# Changes to a minibinder against FabG

The target is 3-oxoacyl-[acyl-carrier-protein] reductase FabG from Bacillaceae.

Target sequence: MQQKLVIIGLTKTTAKELATRHITVNAVAPGFISTDMTDKLDENVQTEMLKQIPLARFGAPEDISNVVVFFLASEGAGYITGQTIQVDGGMVMS

Starting binder sequence: PPPRPRQLVLAFDENGELGGMLFFDRRGRLRSVLVILDDGTPEANRIDDDAELDRFLDDIAEHSPRLRRVVRLFRRIARRLRRAR

All structures and outcomes here are computed predictions of the interface, and none has been tested by experiment.

## Arg80Trp

The first candidate carries Arg80Trp in the binder's second helix, and the predicted effect is negative. Arg80 hydrogen-bonds to target Asn66 and lies against Val69 and Phe70. Tryptophan keeps the nonpolar contacts but loses the hydrogen bond, and its large ring finds no new partner. The starting sequence remains the working design.

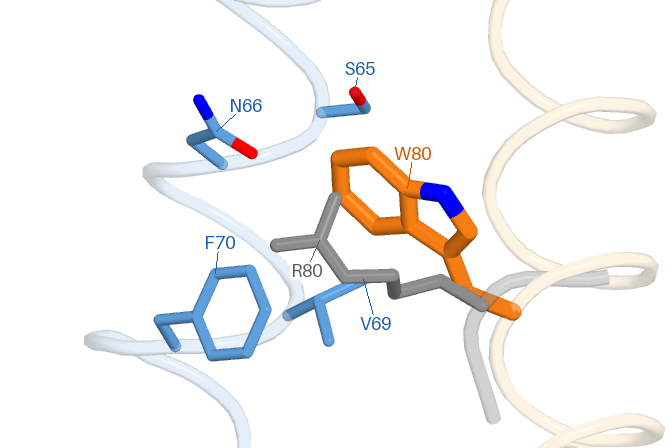
Arg80Trp near target Ser65, Asn66, Val69 and Phe70, with the old side chain gray, the new one orange and target residues blue. In every panel, a dashed line is a polar contact in that particular model; the discussion ignores those that don't recur across predictions.

## Leu8Arg and Phe24Ala

Combining Leu8Arg with Phe24Ala has a strongly negative predicted effect, and both are dropped. In the working design, Leu8 in the first strand pairs through its backbone with target Thr24 and Asn26 while its side chain touches Val25. Phe24, in the second strand, covers target Val68 and Ala73. The candidate cannot be placed reliably on the target. A charge in a nonpolar site and the removal of a ring are both plausible causes.

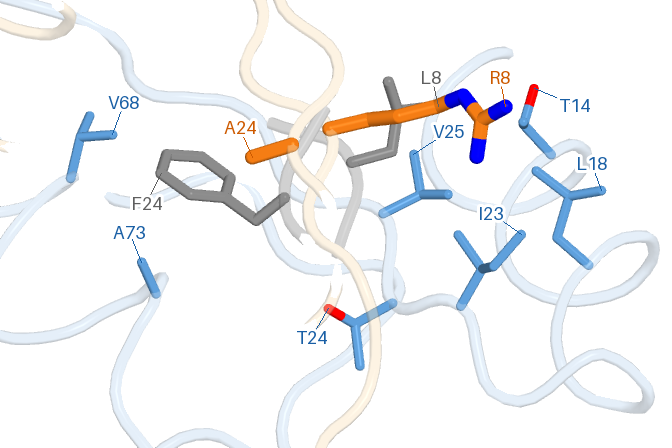
Leu8Arg and Phe24Ala with target Thr14, Leu18, Ile23, Thr24, Val25, Val68 and Ala73.

## Arg80Glu

For Arg80Glu, the predicted effect is positive, and the change enters the working design. Glutamate keeps only the contact with target Val69, giving up Asn66 and Phe70. Elsewhere, binder Arg76 settles against target Glu62 and Ser65, and binder Arg6 no longer sits close to the like charge of target Arg21.

The Asn66 hydrogen bond is thus dispensable, so its loss alone is unlikely to explain the tryptophan result. An acid may suit this arginine-rich helix, perhaps by steadying Arg76 one turn away.

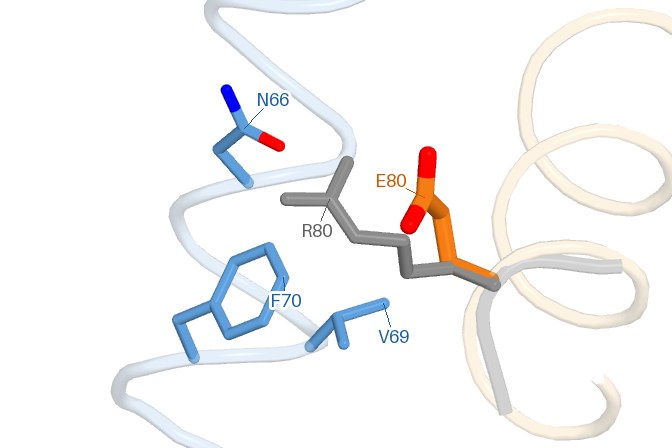
Arg80Glu beside target Asn66, Val69 and Phe70.

## Arg6Leu and Glu17Thr

The loop changes Arg6Leu and Glu17Thr give a negative predicted effect and are not kept. Leu6 preserves arginine's backbone bonds to target His22 and Thr24 and its contact with Ile23, adding a further bond to Thr24. Thr17 lacks glutamate's contact with target Gln3. Binder Leu10 also loses its backbone pairing with target Val28, and binder Phe12 leaves Ala29. A looser strand end may outweigh the gains, though neither change can be blamed individually.

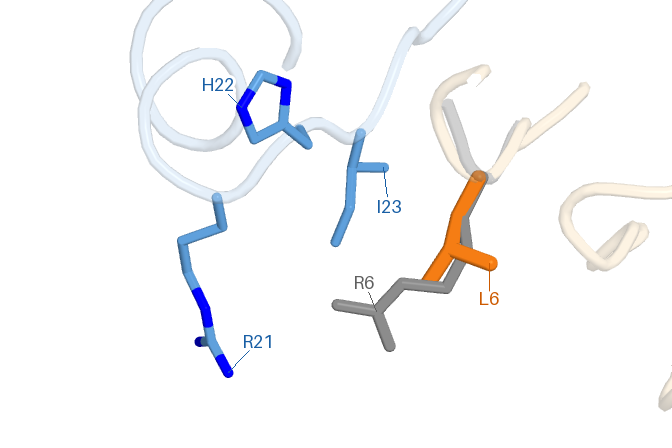
Arg6Leu beside target Arg21, His22 and Ile23.

## Glu17Asp and Ile77Leu

With Glu17Asp and Ile77Leu, the predicted effect is negative, so the working design stands. Ile77 in the second helix rests on target Ser65, Val68 and Val69, whereas Leu77 has no lasting target contact. The shorter Asp17 loses target Gln3. The binder shifts, bringing its Arg6 near target Arg21 again. Both substitutions are conservative, which suggests that side-chain shape or reach matters at one or both sites.

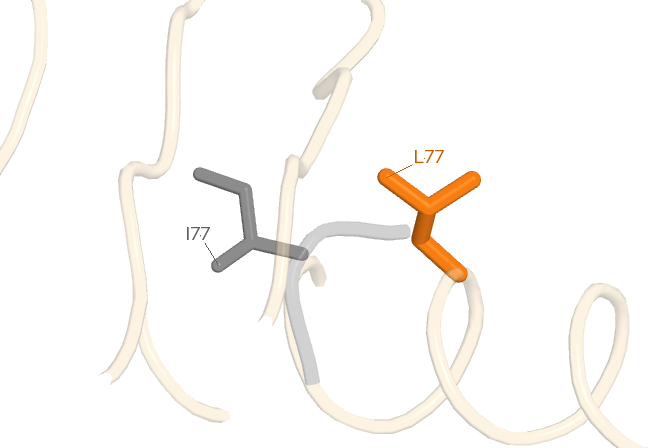
Ile77Leu, with the old binder laid onto the new pose and no target residue near enough to draw.

## Arg6Pro and Asn15Ala

Next come Arg6Pro and Asn15Ala, whose predicted effect is positive. Both join the working design. Proline, which has no backbone NH, loses the bond to target His22 but keeps Ile23 and adds to the bonding with Thr24. Ala15 grazes target Gln3, where Asn15 had no stable contact by this stage. Binder Arg4 trades its backbone partner Ala73 for hydrogen bonds to target Thr24 and the backbones of Leu72 and Ser74. Proline may stiffen the lead-in to the strand and position Arg4, but it is not tested alone.

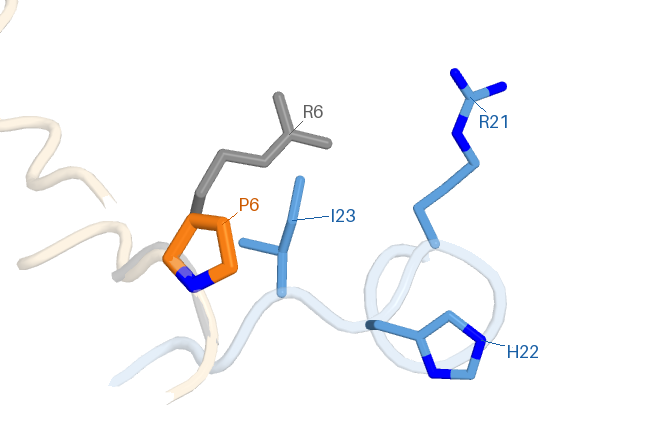
Arg6Pro next to target Arg21, His22 and Ile23.

## Pro1Arg and Phe12Ser

Pro1Arg together with Phe12Ser is predicted to be about neutral, and neither is adopted. At the binder's tip, Arg1 adds a salt bridge to the contact proline already makes with target Glu75. In the first strand, Ser12 keeps target Ile7 and the backbone pairing with Val28 but loses the ring's contacts with Ala27 and Ala29. An electrostatic gain may offset lost packing, or both effects may be small.

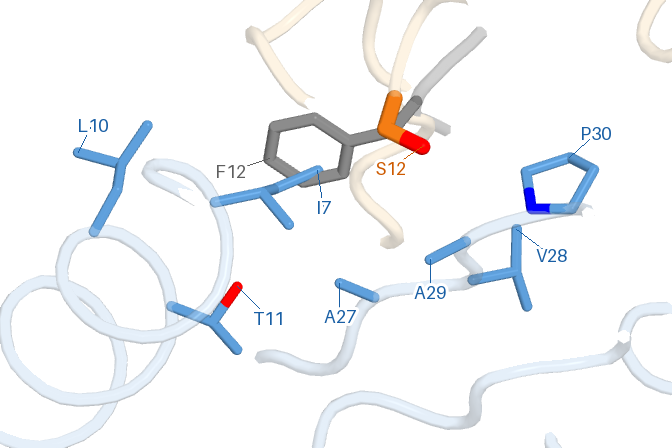
Phe12Ser among target Ile7, Leu10, Thr11, Ala27, Val28, Ala29 and Pro30.

## Leu8Asn and Glu17Phe

The predicted effect of Leu8Asn with Glu17Phe is strongly negative, and the pair is discarded. Leu8 normally touches target Val25 from within the paired strand, and Glu17 now hydrogen-bonds to target Gln3. The candidate has no dependable binding position. As with arginine earlier, a polar side chain at position 8 coincides with losing the pose. This suggests a need for a hydrophobic residue, although each case includes a second change.

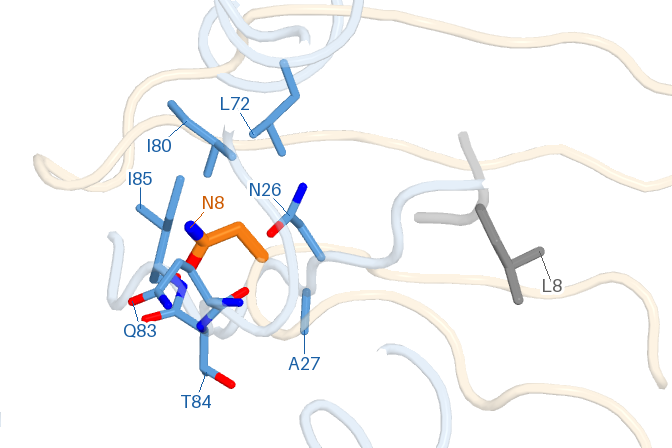
Leu8Asn laid onto the earlier design's pose, with target Asn26, Ala27, Leu72, Ile80, Gln83, Thr84 and Ile85.

## Gln7Arg

On its own, Gln7Arg has a negative predicted effect and is set aside. Gln7, in the first strand, contacts target Thr24 and Leu72 and hydrogen-bonds to Asn26 and the Leu72 backbone. Arginine keeps that backbone bond and reaches Ala73 and Ser74, but leaves Thr24 and Asn26. Binder Arg4 also loses its bonds to target Thr24 and Leu72. The longer, charged side chain probably competes with Arg4, whereas glutamine's neutral amide fits alongside it.

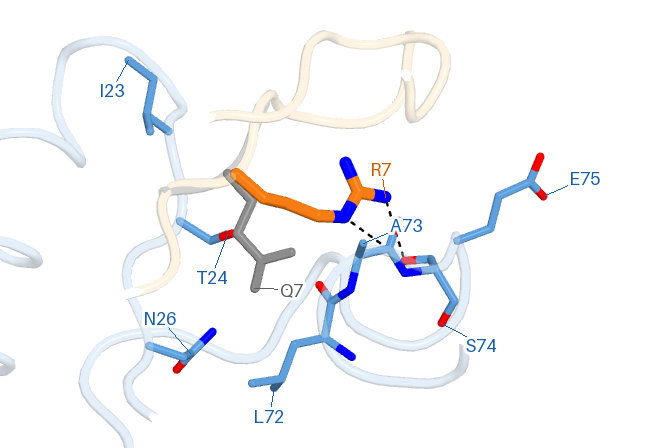
Gln7Arg with target Ile23, Thr24, Asn26, Leu72, Ala73, Ser74 and Glu75.

## Arg76His

Arg76His comes out roughly neutral in the prediction, and the working design keeps arginine. From the second helix, Arg76 touches target Pro61, Glu62 and Ser65 and forms a salt bridge with Glu62. Histidine retains only Pro61. The salt bridge seems to contribute little, perhaps because water competes for it.

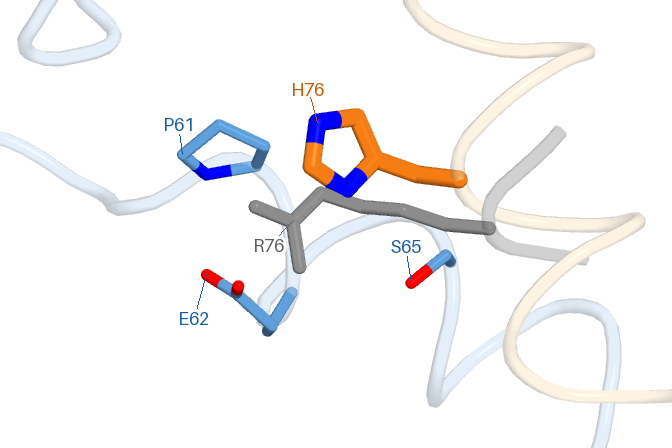
Arg76His beside target Pro61, Glu62 and Ser65.

## Ala11Val and Leu34Ala

Pairing Ala11Val with Leu34Ala yields a positive predicted effect, and both are carried forward. Ala11 in the first strand only brushes target Val28, while valine packs against it. Valine's branched side chain also tends to favor strand structure. Position 34, in the third strand, makes no persistent target contact with either residue. Val11 offers the more direct explanation, but Ala34 could act through the fold. The gain comes even though binder Leu73 leaves target Ser65 and binder Ile77 leaves Val69.

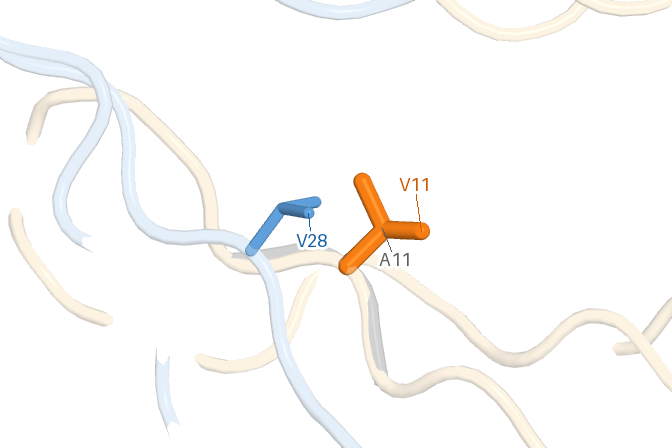
Ala11Val next to target Val28.

## Gln7Arg and Leu22Arg

When Gln7Arg is combined with Leu22Arg, the predicted effect is strongly negative, and neither is retained. Arg7 again abandons target Thr24 and Asn26. In the second strand, Arg22 presses against target Val68, which leucine only skims. The pose moves, and binder Arg4 loses target Leu72, Ser74 and Gly78, despite a new salt bridge between binder Asp59 and target Arg21. The drop exceeds that seen earlier for Gln7Arg alone, hinting that a charge beside Val68 adds a cost.

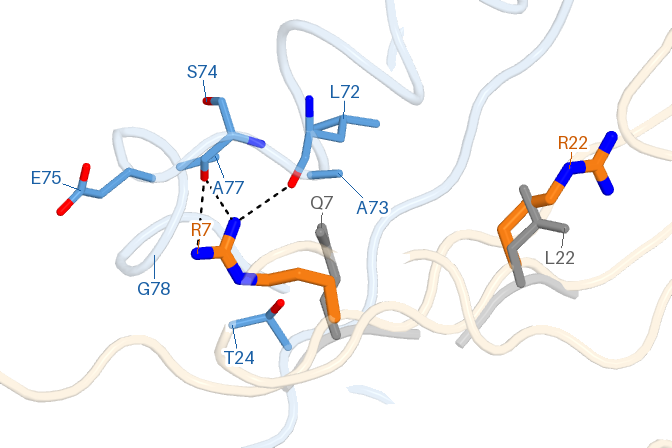
Gln7Arg and Leu22Arg with target Thr24, Leu72, Ala73, Ser74, Glu75, Ala77 and Gly78.

## Phe56Met and Ser64Ala

This candidate has Phe56Met in the first helix and Ser64Ala in the following loop. Its predicted effect is negative, so it goes no further. Neither position holds a contact with the target before or after, and binder Leu8 and Glu14 even gain contacts with target Val25 and Pro30. The contacts do not explain the result.

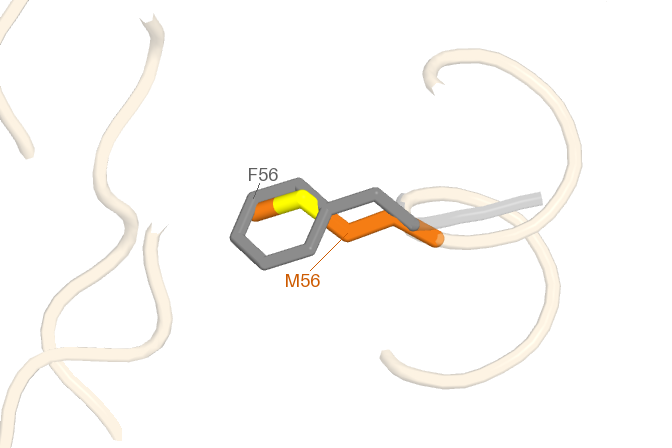
Phe56Met, with no target residue close enough to show.

## Ile60Val

Trimming the first helix's side chain with Ile60Val has an essentially neutral predicted effect, and Ile60 stays. Neither residue engages the target steadily. Binder Leu73 and Ile77 regain target Ser65 and Val69, respectively, without clear benefit, so these particular contacts appear marginal.

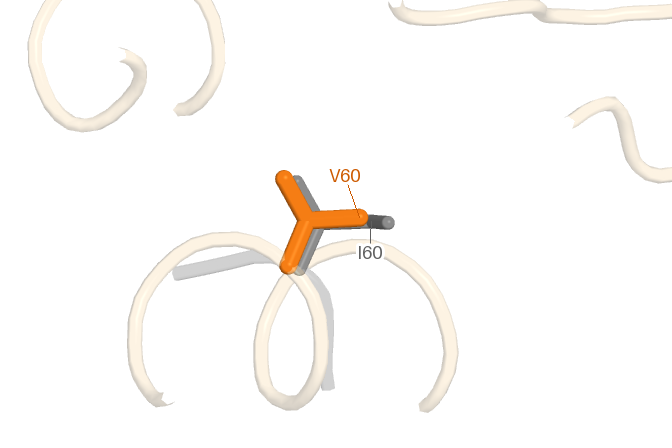
Ile60Val, with no target residue within drawing range.

## Phe74Ala

For Phe74Ala in the second helix, the predicted effect is strongly negative, and phenylalanine is kept. Neither side chain has a sustained target contact. Binder Glu14 loses target Ile33 while other contacts appear, which hardly accounts for so large a drop. The ring may fill the binder's core and support the neighboring interface residues Leu73 and Ile77.

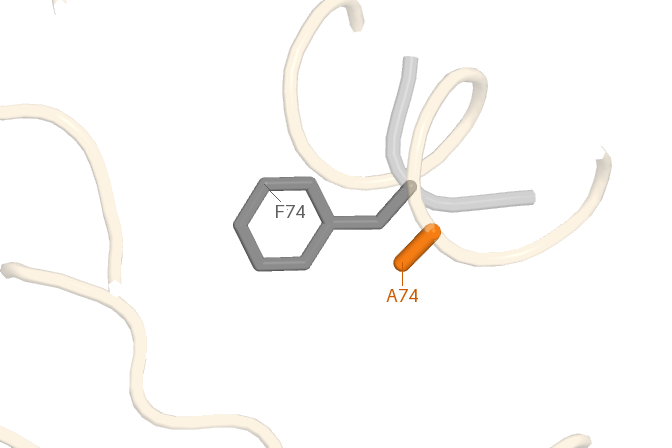
Phe74Ala, with no target residue near enough to appear.

## Pro3Arg and Leu22Arg

Pro3Arg plus Leu22Arg produces a strongly negative predicted effect, leaving the working design as it is. Position 3, in the opening loop, stays clear of lasting target contact, and Arg22 only grazes target Val68, as leucine does. Binder Arg4 again loses target Leu72, Ser74 and Gly78, and the salt bridge from binder Asp59 to target Arg21 returns. The repeated pattern points toward the shared Arg22.

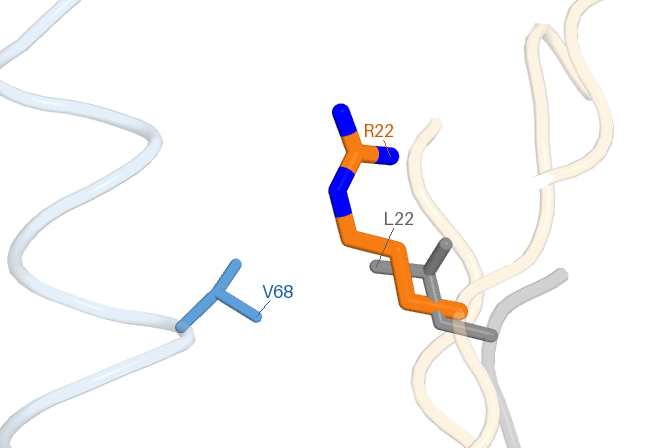
Leu22Arg beside target Val68.

## Leu22Arg and Ser64Ala

With Leu22Arg and Ser64Ala together, the predicted effect is strongly negative, and both are rejected. Arg22 still only skims target Val68, while Ala64 gains a contact with target Leu18 that serine lacks. Binder Arg4 loses target Leu72 and Gly78, and binder Leu10 loses target Thr11. Leu22Arg is never tested alone, but it fares badly with every partner. Its charge may disturb nonpolar packing in the binder or at the interface.

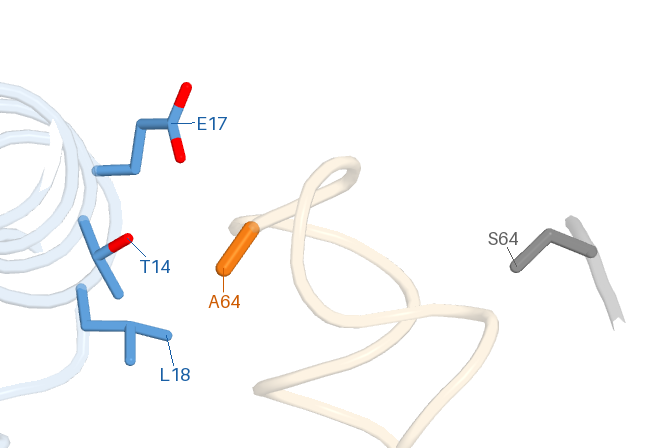
Ser64Ala, with the old binder laid onto the new pose, near target Thr14, Glu17 and Leu18.

## The resulting design

The best design overall carries Arg6Pro, Ala11Val, Asn15Ala, Leu34Ala and Arg80Glu. Its interface is confidently modelled and predicted to be far better than the starting one.

Final binder sequence: PPPRPPQLVLVFDEAGELGGMLFFDRRGRLRSVAVILDDGTPEANRIDDDAELDRFLDDIAEHSPRLRRVVRLFRRIARELRRAR

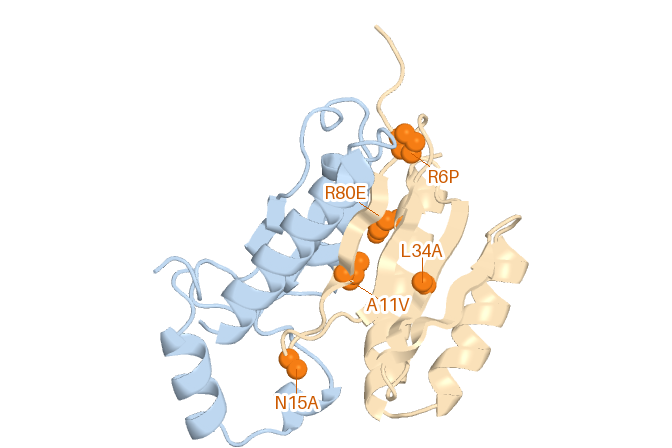
The final complex, with the target pale blue, the binder pale orange and side chains that differ from the start as orange spheres.

## What this target wants from a binder

The predictions favor a strand that pairs with the target's strand, joining binder positions 6, 8, 10 and 12 to the backbones of target Thr24, Asn26 and Val28. The favored side chains are mostly hydrophobic: Leu8, Val9 against target Leu72, Leu10 against Val25 and Ala27, and Val11 against Val28. Phe12 covers target Ile7, though serine is tolerated there alongside Arg1.

At the strand's entrance, the models favor Pro6 and a polar network in which Arg4 and the neutral Gln7 bond to target Thr24, Asn26, Leu72 and Ser74. Beyond its other end, binder Glu17 reaches target Gln3, and every replacement tried belongs to a poorer candidate, always with another change.

The target helix bearing Ile64, Val68 and Val69 is met by nonpolar binder residues Phe24, Leu73, Ile77 and Leu81. At position 80, glutamate is preferred to arginine or tryptophan, while the salt bridge from Arg76 appears optional.

The predictions argue against arginine at binder position 7 and, less directly, against polar side chains at 8 and arginine at 22. They also favor keeping the bulky Phe74, which seems to support the interface without touching the target.